The surface at stake is a patch of 5-hydroxyisourate hydrolase where several strands and loops present greasy side chains, open backbone and a few charged groups. The binder is a small helical protein of 81 residues, and it covers this patch with its first and third helices. The structures here are computed, and each reported effect on binding is a computed interface score, not an experimental result.

Target sequence: MSLSTHVLDAALGRPAAGVAVALTAPDGTVREGVTDDDGRIGDLAPGALPGGTYRLRFDTGSYFSATGQAGFYPEVVVAVTVDADRPHTHVPLLLSPFSYSTYRGS

Starting binder sequence: GESLFELLLEFQIFAQSDPSDEELEKMIDKILDAVEKTDDPEEGQKVLFLLYQIMEDMGLIADFEEQVKRIERLMERFEKQ

The two are predicted to dock like this:
């Protein structure tokens, strides 16, 4: 397991389940996943990842619509540097209707 | 004063500045002190949940066992309200 994410709904105070996430590798290949009941995708990119710039696209608009929230973000896109020498990269998203934070997890 | 959510956001931002364990402990304790005094148990419950999840995502759970136990006790208290 080499890349994971965790989405938290800060307005509702719970995991953001059912968020579609697309991971685009430096070579343009795409892997997709959906957050589970705990708001997690544990192995969005299983196996060793080449180093470089990866982009996560979170379909936050569909999530806000499904949960009855009026959100500012039809999507959130986060570019991260993956270091091939690290065993794992964890990219959490703390999501509110009009604000988000992301940070490097462990 | 600051709302519980504002304190949580300060912690999340501060934790990304490579602080010492002592500095993190003080910030966590500040949040827990405020949650303990809140008149809004629903908000308190949300903030406790988010604090735990942020700590877990940052790999801090094992380093702050006393604070984690306090989070658990406060969550149990609010579940009965």
């Amino acid at each position: 397991m080499s890349l994971s994410t965790h989405v938290l709904d800060a307005a509702l105070g719970r995991p953001a389940a059912g968020v579609a996430v697309a991971l685009t590798a430096p070579d343009g290949t795409v892997r997709e996943g959906v957050t589970d009941d705990d708001g997690r995708i544990g192995d969005l990119a299983p196996g060793a990842l080449p180093g470089g710039t990866y982009r996560l696209r979170f379909d936050t608009g569909s999530y806000f619509s499904a949960t009855g929230q009026a959100g500012f973000y039809p999507e959130v896109v986060v570019a991260v540097t993956v270091d091939a020498d690290r065993p794992h990269t964890h990219v959490p998203l703390l999501l509110s209707p009009f604000s988000y934070s992301t940070y490097r997890g462990s | 004063g600051e709302s519980l959510f504002e304190l949580l956001l300060e912690f999340q931002i501060f934790a990304q500045s490579d602080p010492s364990d002592e500095e993190l402990e003080k910030m966590i304790d500040k949040i827990l002190d405020a949650v303990e005094k809140t008149d809004d148990p629903e908000e308190g419950q949300k903030v406790l949940f988010l604090l735990y999840q942020i700590m877990e995502d940052m790999g801090l759970i094992a380093d702050f066992e006393e604070q984690v136990k306090r989070i658990e006790r406060l969550m149990e208290r609010f579940e009965k309200q």

In the starting model, the binder's third helix does most of the work. Lys46, Phe49, Leu50 and Gln53 lie along the target's His6, Leu8 and the stretch from Ala10 to Pro15. Glu56 forms a salt bridge with the target's Arg40, and Asp57 reaches Arg40, His6 and His90. The first helix adds Phe5 against the target's Ala10, and Gln12 and Gln16 against its Tyr103. This starting design is the first reference. Each step below is judged against the reference of the moment, which changes only when a variant is predicted to beat it.

Q: Give a verdict on Lys46→Pro + Met58→Pro: tighter, looser or same binding? Both sit in helix 3. Lys46 hydrogen-bonds to the backbone of the target's Ala11 and packs on Leu12 and Gly13; Met58 packs on the target's Tyr103.

A: Looser, by a large predicted margin, so the reference stands. The model can no longer place the binder with confidence. Proline disrupts helices, and two in one helix probably spoil the surface it presents, though the swaps' separate shares are unknown.

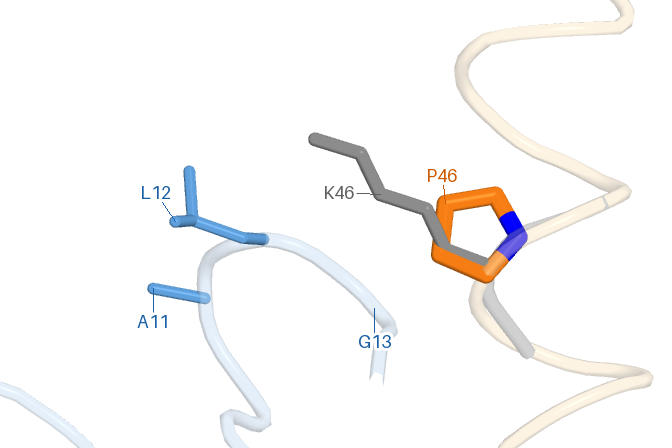
Close-up of Lys46→Pro laid onto the earlier pose, with the old side chain gray, the new one orange and the target's Ala11, Leu12 and Gly13 blue. Dashes in these pictures mark polar contacts in a single prediction; the description keeps to bonds found in a majority of the models.

Q: Relative to the reference, would Gln16→Asn + Val47→Ile be expected to raise or lower binding? Gln16, in helix 1, packs on the target's Tyr103. Val47, in helix 3, has no steady target contact.

A: Raise it, most likely, and plainly; both swaps are carried forward. Asn16 now hydrogen-bonds to the backbone of the target's Arg104, while Ile47 still touches nothing steadily. The new polar contact may be the reason, but the pair was not separated.

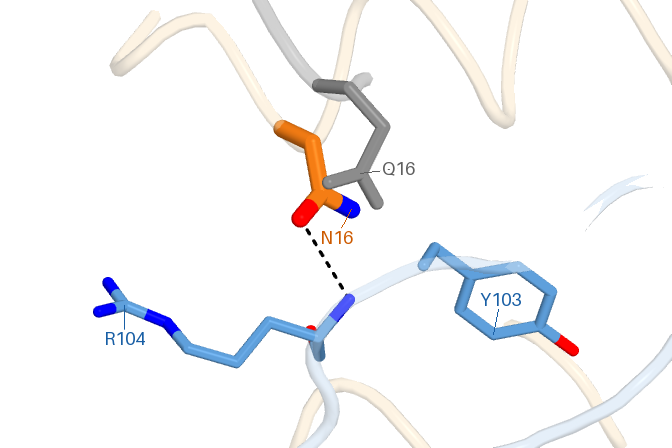
Close-up of Gln16→Asn, with the target's Tyr103 and Arg104.

Q: Which better describes the Lys46→Ser + Gln53→Tyr variant: a stronger binder than the reference, or a weaker one? Lys46 holds the backbone of the target's Ala11 and packs on Leu12 and Gly13. Gln53, also in helix 3, packs on the target's His6 and Leu8.

A: A much weaker one, by prediction; the reference stays. Tyr53 keeps its neighbours and adds the target's Pro15 and a hydrogen bond to Asp38. Ser46, however, only grazes Leu12 and Gly13 and loses the bond to Ala11, probably because it is too short.

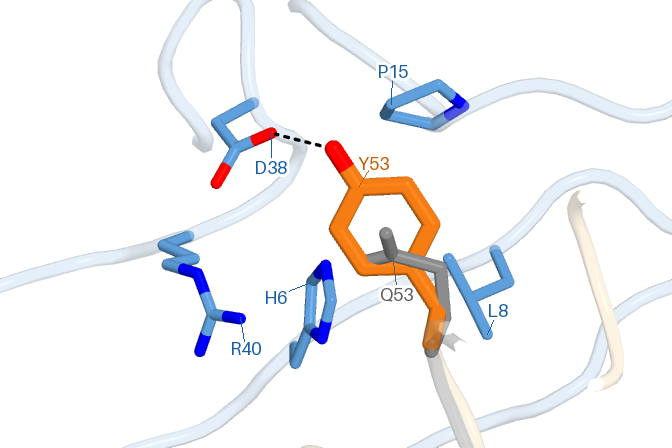
Close-up of Gln53→Tyr, with the target's His6, Leu8, Pro15, Asp38 and Arg40.

Q: Does Ile54→Gln + Glu56→Phe hurt the binder's binding? In helix 3, Ile54 packs on the target's Tyr103, and Glu56 forms a salt bridge with Arg40.

A: Yes, a large loss is predicted, and neither swap is kept. Gln54 makes only faint contact with the target's Leu94 and Tyr103. Phe56 rests on Arg40 but has no charge to pair with it, a likely part of the cost. Asn16 gains packing on Tyr103, evidently not enough to compensate.

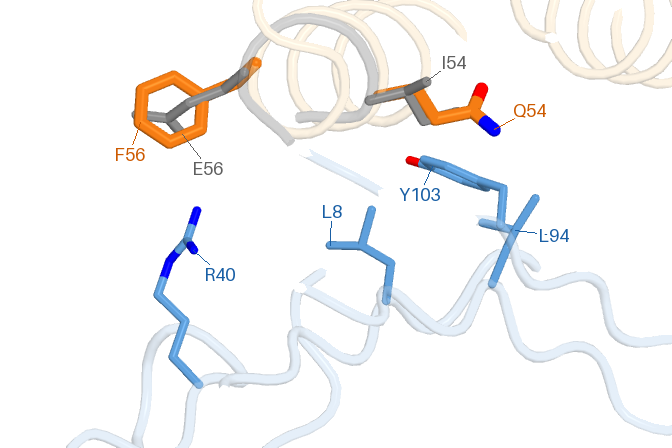
Close-up of Ile54→Gln and Glu56→Phe, with the target's Leu8, Arg40, Leu94 and Tyr103.

Q: Give a verdict on Ile54→Trp + Met58→Gln: tighter, looser or same binding? Ile54 and Met58 both pack on the target's Tyr103, and Met58's backbone also hydrogen-bonds to Ser106.

A: Looser, and greatly so in the model; the reference is unchanged. No reliable placement emerges, so there are no new contacts to read. Trp is far bulkier than Ile, and Gln more polar than Met, so either could upset the packing around Tyr103.

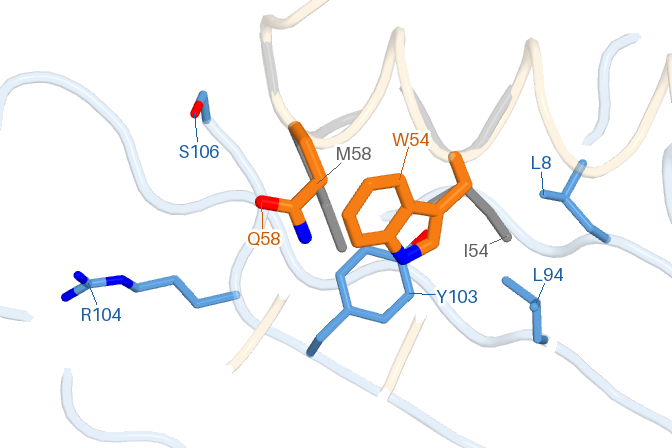
Close-up of Ile54→Trp and Met58→Gln, with the target's Leu8, Leu94, Tyr103, Arg104 and Ser106.

Q: Relative to the reference, would Leu50→Asn + Ile54→Leu be expected to raise or lower binding? Leu50, in the middle of helix 3, packs on the target's Leu8 and Ala10; Ile54 packs on Tyr103.

A: Lower it, most likely by a great deal, and the reference holds. Again the predicted pose is not trustworthy. Asn50 would set a polar group against greasy Leu8 and Ala10, which looks the more drastic of the two changes, but the step cannot prove it.

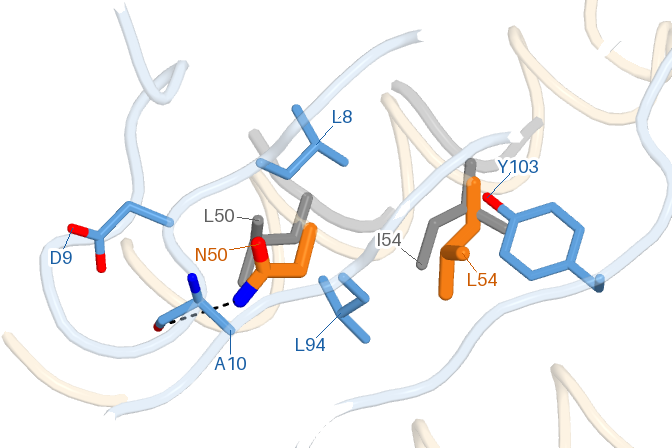
Close-up of Leu50→Asn and Ile54→Leu, with the target's Leu8, Asp9, Ala10, Leu94 and Tyr103.

Q: Which better describes the Gln53→Leu + Met58→Glu variant: a stronger binder than the reference, or a weaker one? Gln53 packs on the target's His6 and Leu8. Met58 packs on Tyr103 and bonds to Ser106 through its backbone.

A: A far weaker one, the model expects, so both swaps are dropped. The binder's placement is once more uncertain. Glu58 would bring a charge to a spot where a greasy side chain had packed, a plausible but unisolated cause.

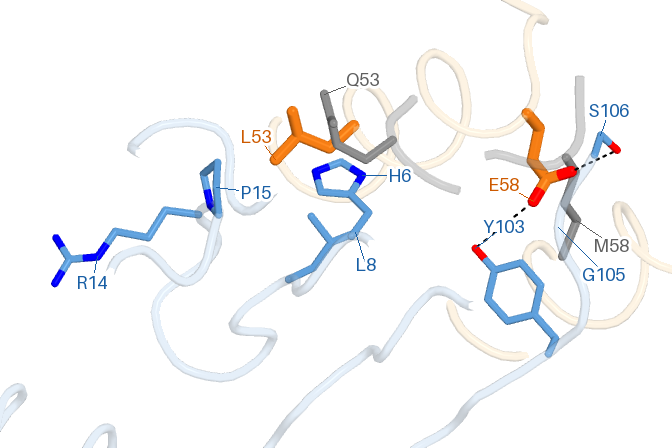
Close-up of Gln53→Leu and Met58→Glu, with the target's His6, Leu8, Arg14, Pro15, Tyr103, Gly105 and Ser106.

Q: Does Gln53→Tyr, made alone, hurt the binder's binding? Gln53 packs on the target's His6 and Leu8.

A: Yes, plainly, by prediction, and Gln53 stays. Tyr53 packs on the same two residues, so the contacts do not explain the loss. The comparison is still useful: Tyr53 with Ser46 fared far worse than Tyr53 alone, which suggests that losing Lys46 carries its own cost.

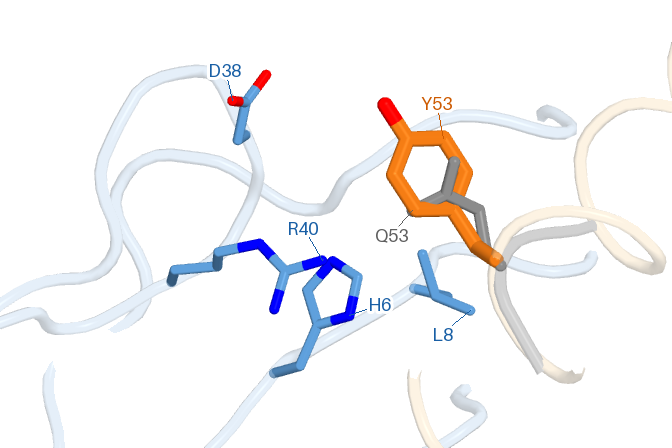
Close-up of Gln53→Tyr as a single swap, with the target's His6, Leu8, Asp38 and Arg40.

Q: Give a verdict on Phe49→Arg + Gln53→His: tighter, looser or same binding? Phe49, in helix 3, packs on the target's Leu8, Gly13, Arg14 and Pro15; Gln53 packs on His6 and Leu8.

A: About the same, by prediction, and the reference is kept. Arg49 gives up the packing for a hydrogen bond to the backbone of Gly13. His53 keeps its contacts and adds Pro15, while the binder's Glu56 ends up close to the like-charged Asp38. Gains and losses may simply cancel.

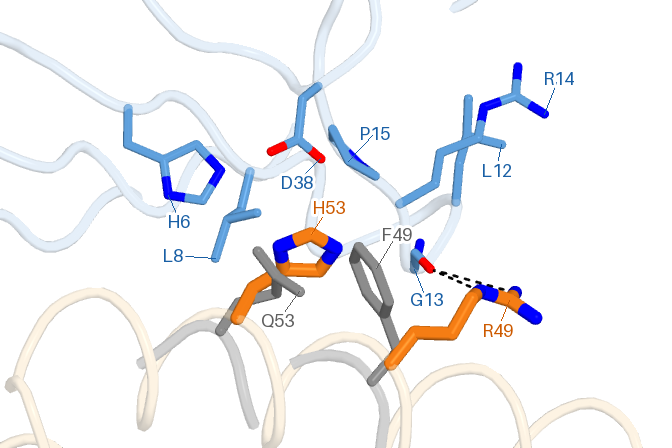
Close-up of Phe49→Arg and Gln53→His, with the target's His6, Leu8, Leu12, Gly13, Arg14, Pro15 and Asp38.

Q: Relative to the reference, would Phe49→Trp + Gln53→Ile be expected to raise or lower binding? The old residues are the same two, Phe49 over Leu8 and Gly13 to Pro15, Gln53 over His6 and Leu8.

A: Lower it, most likely by a wide margin; the reference remains. Trp49 touches all that Phe49 did. Ile53 keeps the target's Leu8 but loses His6, and Lys46 loses its packing on Leu12. Ile's lack of a polar group may matter beside His6.

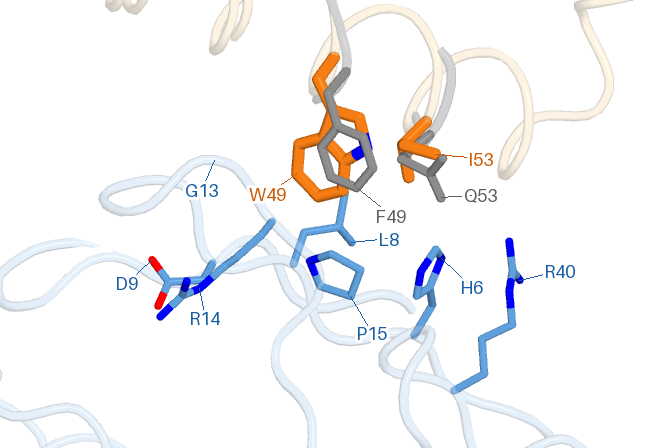
Close-up of Phe49→Trp and Gln53→Ile, with the target's His6, Leu8, Asp9, Gly13, Arg14, Pro15 and Arg40.

Q: Which better describes the Asn16→His + Phe49→Tyr variant: a stronger binder than the reference, or a weaker one? Asn16 hydrogen-bonds to the backbone of the target's Arg104, and Phe49 packs on Leu8, Gly13, Arg14 and Pro15.

A: A weaker one, plainly, in the model's estimate; neither swap is kept. Yet His16 retains the bond and adds packing on Tyr103, and Tyr49 retains all four neighbours. The contacts give no reason for the loss.

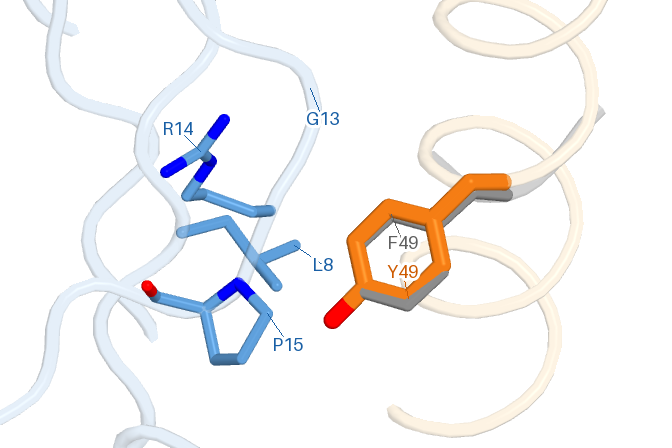
Close-up of Phe49→Tyr, with the target's Leu8, Gly13, Arg14 and Pro15.

Q: Does Gln53→Met + Lys69→Glu hurt the binder's binding? Gln53 packs on the target's His6 and Leu8; Lys69, in helix 4, has no steady target contact.

A: Yes, a plain loss is predicted, and the reference stays. Met53 packs on the same pair, and Glu69 touches nothing steadily. The listed contacts are unchanged, so the cause stays open.

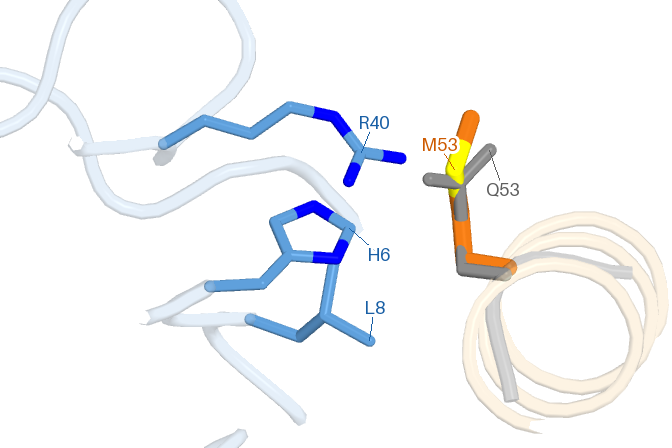
Close-up of Gln53→Met, with the target's His6, Leu8 and Arg40.

Q: Give a verdict on Gln12→Tyr + Gln53→Tyr: tighter, looser or same binding? Gln12, in helix 1, hydrogen-bonds to the target's Ser101 and packs on Tyr103; Gln53 packs on His6 and Leu8.

A: Looser, by a large predicted margin, so both are dropped. Tyr12 packs on Leu94, Ser101 and Tyr103 and bonds to Ser101's backbone, and Tyr53 bonds to Asp38. Asn16 also gains Tyr103, but Phe49 and Leu50 both lose the target's Leu8. Tyr53 alone cost less, so bulky Tyr12 probably adds to the harm.

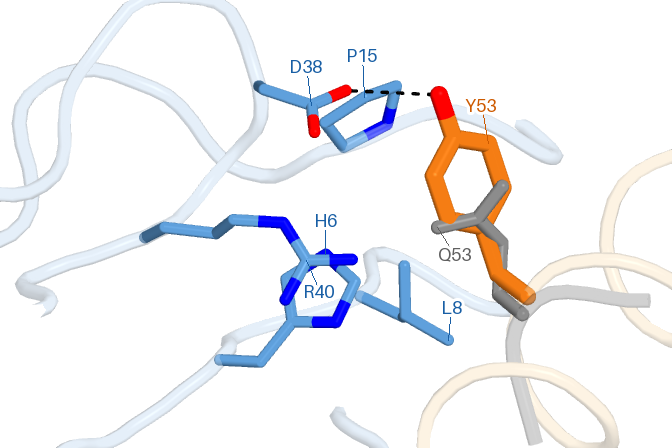
Close-up of Gln53→Tyr from the paired variant, with the target's His6, Leu8, Pro15, Asp38 and Arg40.

Q: Relative to the reference, would Gln12→Ile be expected to raise or lower binding? Gln12 hydrogen-bonds to the target's Ser101 and packs on Tyr103.

A: Raise it, most likely, and plainly; Ile12 joins the reference. It gives up the bond to Ser101 but still packs on Tyr103. Phe5 now also packs on the target's Leu94, and Asp57 on Tyr103. A greasy side chain seems to suit this aromatic neighbour, and here the swap stands alone.

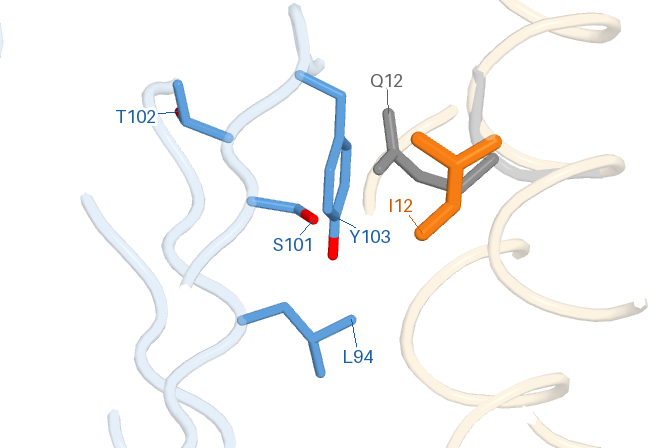
Close-up of Gln12→Ile, with the target's Leu94, Ser101, Thr102 and Tyr103.

Q: Which better describes the Phe49→Val + Glu56→Asp variant: a stronger binder than the reference, or a weaker one? Phe49 packs on the target's Leu8, Gly13, Arg14 and Pro15; Glu56 pairs with Arg40.

A: A stronger one, plainly, by prediction, and both swaps are carried forward. Val49 only brushes Gly13, Arg14 and Pro15, while Asp56 keeps the salt bridge. Fewer contacts do not explain a gain, and the pair was not split.

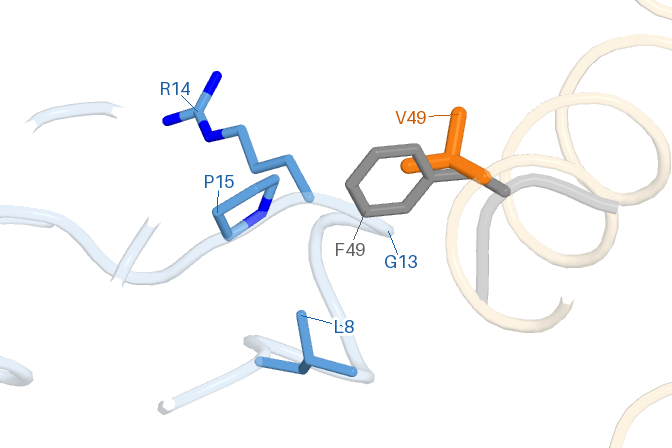
Close-up of Phe49→Val, with the target's Leu8, Gly13, Arg14 and Pro15.

Q: Does Phe5→Lys + Asp56→Glu hurt the binder's binding? Phe5, in helix 1, packs on the target's Ala10 and Leu94; Asp56 pairs with Arg40.

A: Yes, and badly, the model predicts; the reference is unchanged. Glu56 keeps the salt bridge, but Lys5 hardly meets Ala10 and Ala11, and Asn16 loses its bond to Arg104's backbone. A charged side chain is probably a poor replacement for Phe in this greasy spot.

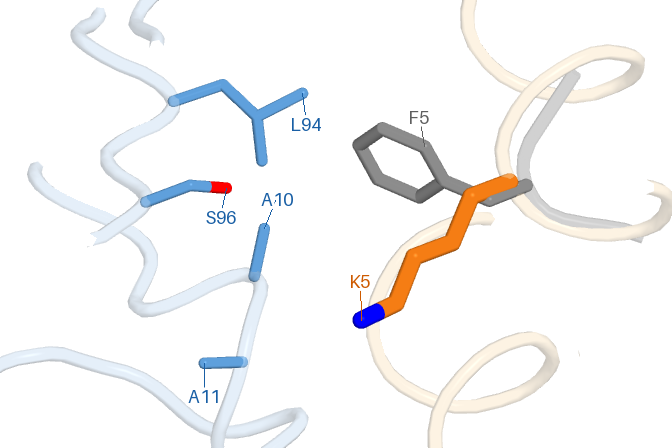
Close-up of Phe5→Lys, with the target's Ala10, Ala11, Leu94 and Ser96.

Q: Give a verdict on Asn16→Glu + Gln53→Ile: tighter, looser or same binding? Asn16 bonds to the backbone of the target's Arg104. Gln53 now hydrogen-bonds to His6 as well as packing on His6 and Leu8.

A: Looser, with a large loss predicted, and the reference holds. Glu16 packs on Tyr103 without the old bond, and Ile53 packs on Leu8 and Pro15 but leaves His6. Leu50 loses Leu8, and Asp57 loses Tyr103. Two polar contacts vanish together, which likely contributes.

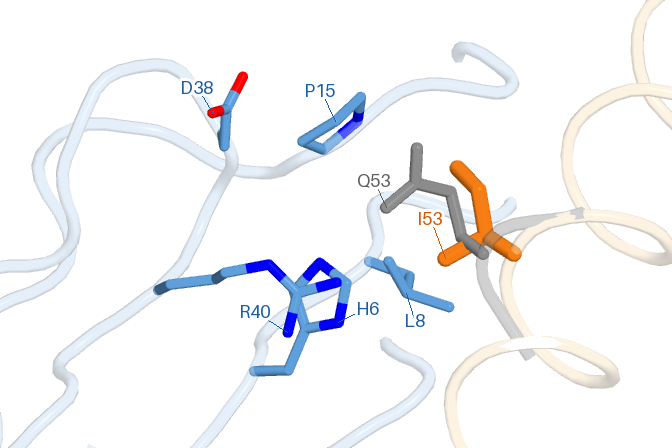
Close-up of Gln53→Ile, with the target's His6, Leu8, Pro15, Asp38 and Arg40.

Q: Relative to the reference, would Leu9→Met + Lys46→Val be expected to raise or lower binding? Leu9, in helix 1, lightly touches the target's Leu94 and Ser101; Lys46 bonds to Ala11's backbone and packs on Leu12 and Gly13.

A: Lower it, most likely by a great deal, so neither swap is kept. Met9 packs on Leu94, but Phe5 loses that residue and Leu50 loses Leu8. Val46 keeps only Gly13, and with no polar end it cannot replace Lys46's hydrogen bond, a probable part of the cost.

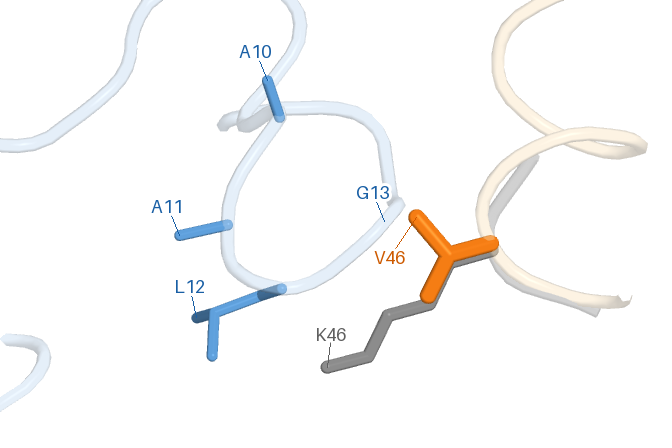
Close-up of Lys46→Val, with the target's Ala10, Ala11, Leu12 and Gly13.

The best design is therefore the reference that came out of the Phe49→Val + Glu56→Asp step. It carries Gln12→Ile, Gln16→Asn, Val47→Ile, Phe49→Val and Glu56→Asp, and is predicted to bind far more strongly than the starting design.

Final binder sequence: GESLFELLLEFIIFANSDPSDEELEKMIDKILDAVEKTDDPEEGQKILVLLYQIMDDMGLIADFEEQVKRIERLMERFEKQ

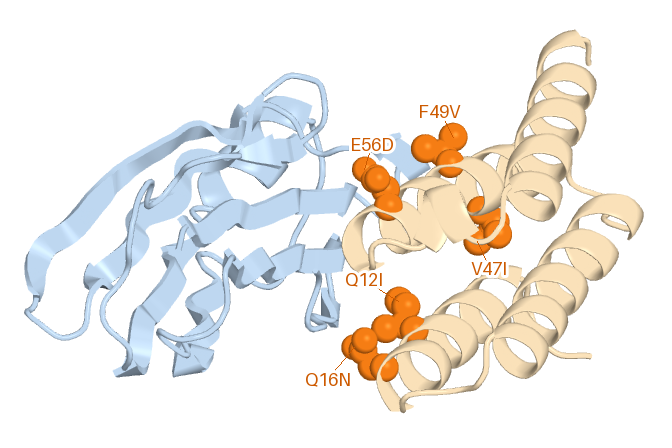
The whole final complex, with the target pale blue, the binder pale orange and the side chains that differ from the start shown as orange spheres.

What does this target want from a binder? The predictions favor a third helix that keeps Lys46 for the backbone of the target's Ala11, Leu50 for greasy Leu8 and Ala10, and Ile54 and Met58 against Tyr103. Every replacement tried at these four positions came with a large predicted loss, though always alongside another swap. Gln53 suits His6 and Leu8: Tyr is worse even alone, Leu, Ile and Met appear only in losing pairs, and His is tolerated beside Arg49. Position 56 needs an acid for Arg40, and either Asp or Glu keeps that salt bridge. Asp57, never varied, joins Arg40, His6 and His90 in the model and is best left alone.

On the first helix, the predictions favor a greasy Ile12 against Tyr103, an aromatic Phe5 near Ala10 and Leu94, and a small polar Asn16 reaching Arg104's backbone. The evidence is clearest for Ile12, which was tested by itself. Position 49 is more forgiving: Val sits in the best design and Arg in a neutral pair, while Trp and Tyr appear only in losing ones. The things to avoid are proline within the third helix, polar or charged groups where Leu50, Met58 or Phe5 pack, and the assumption that more contacts mean tighter binding. Several variants kept or gained contacts and were still predicted to be worse.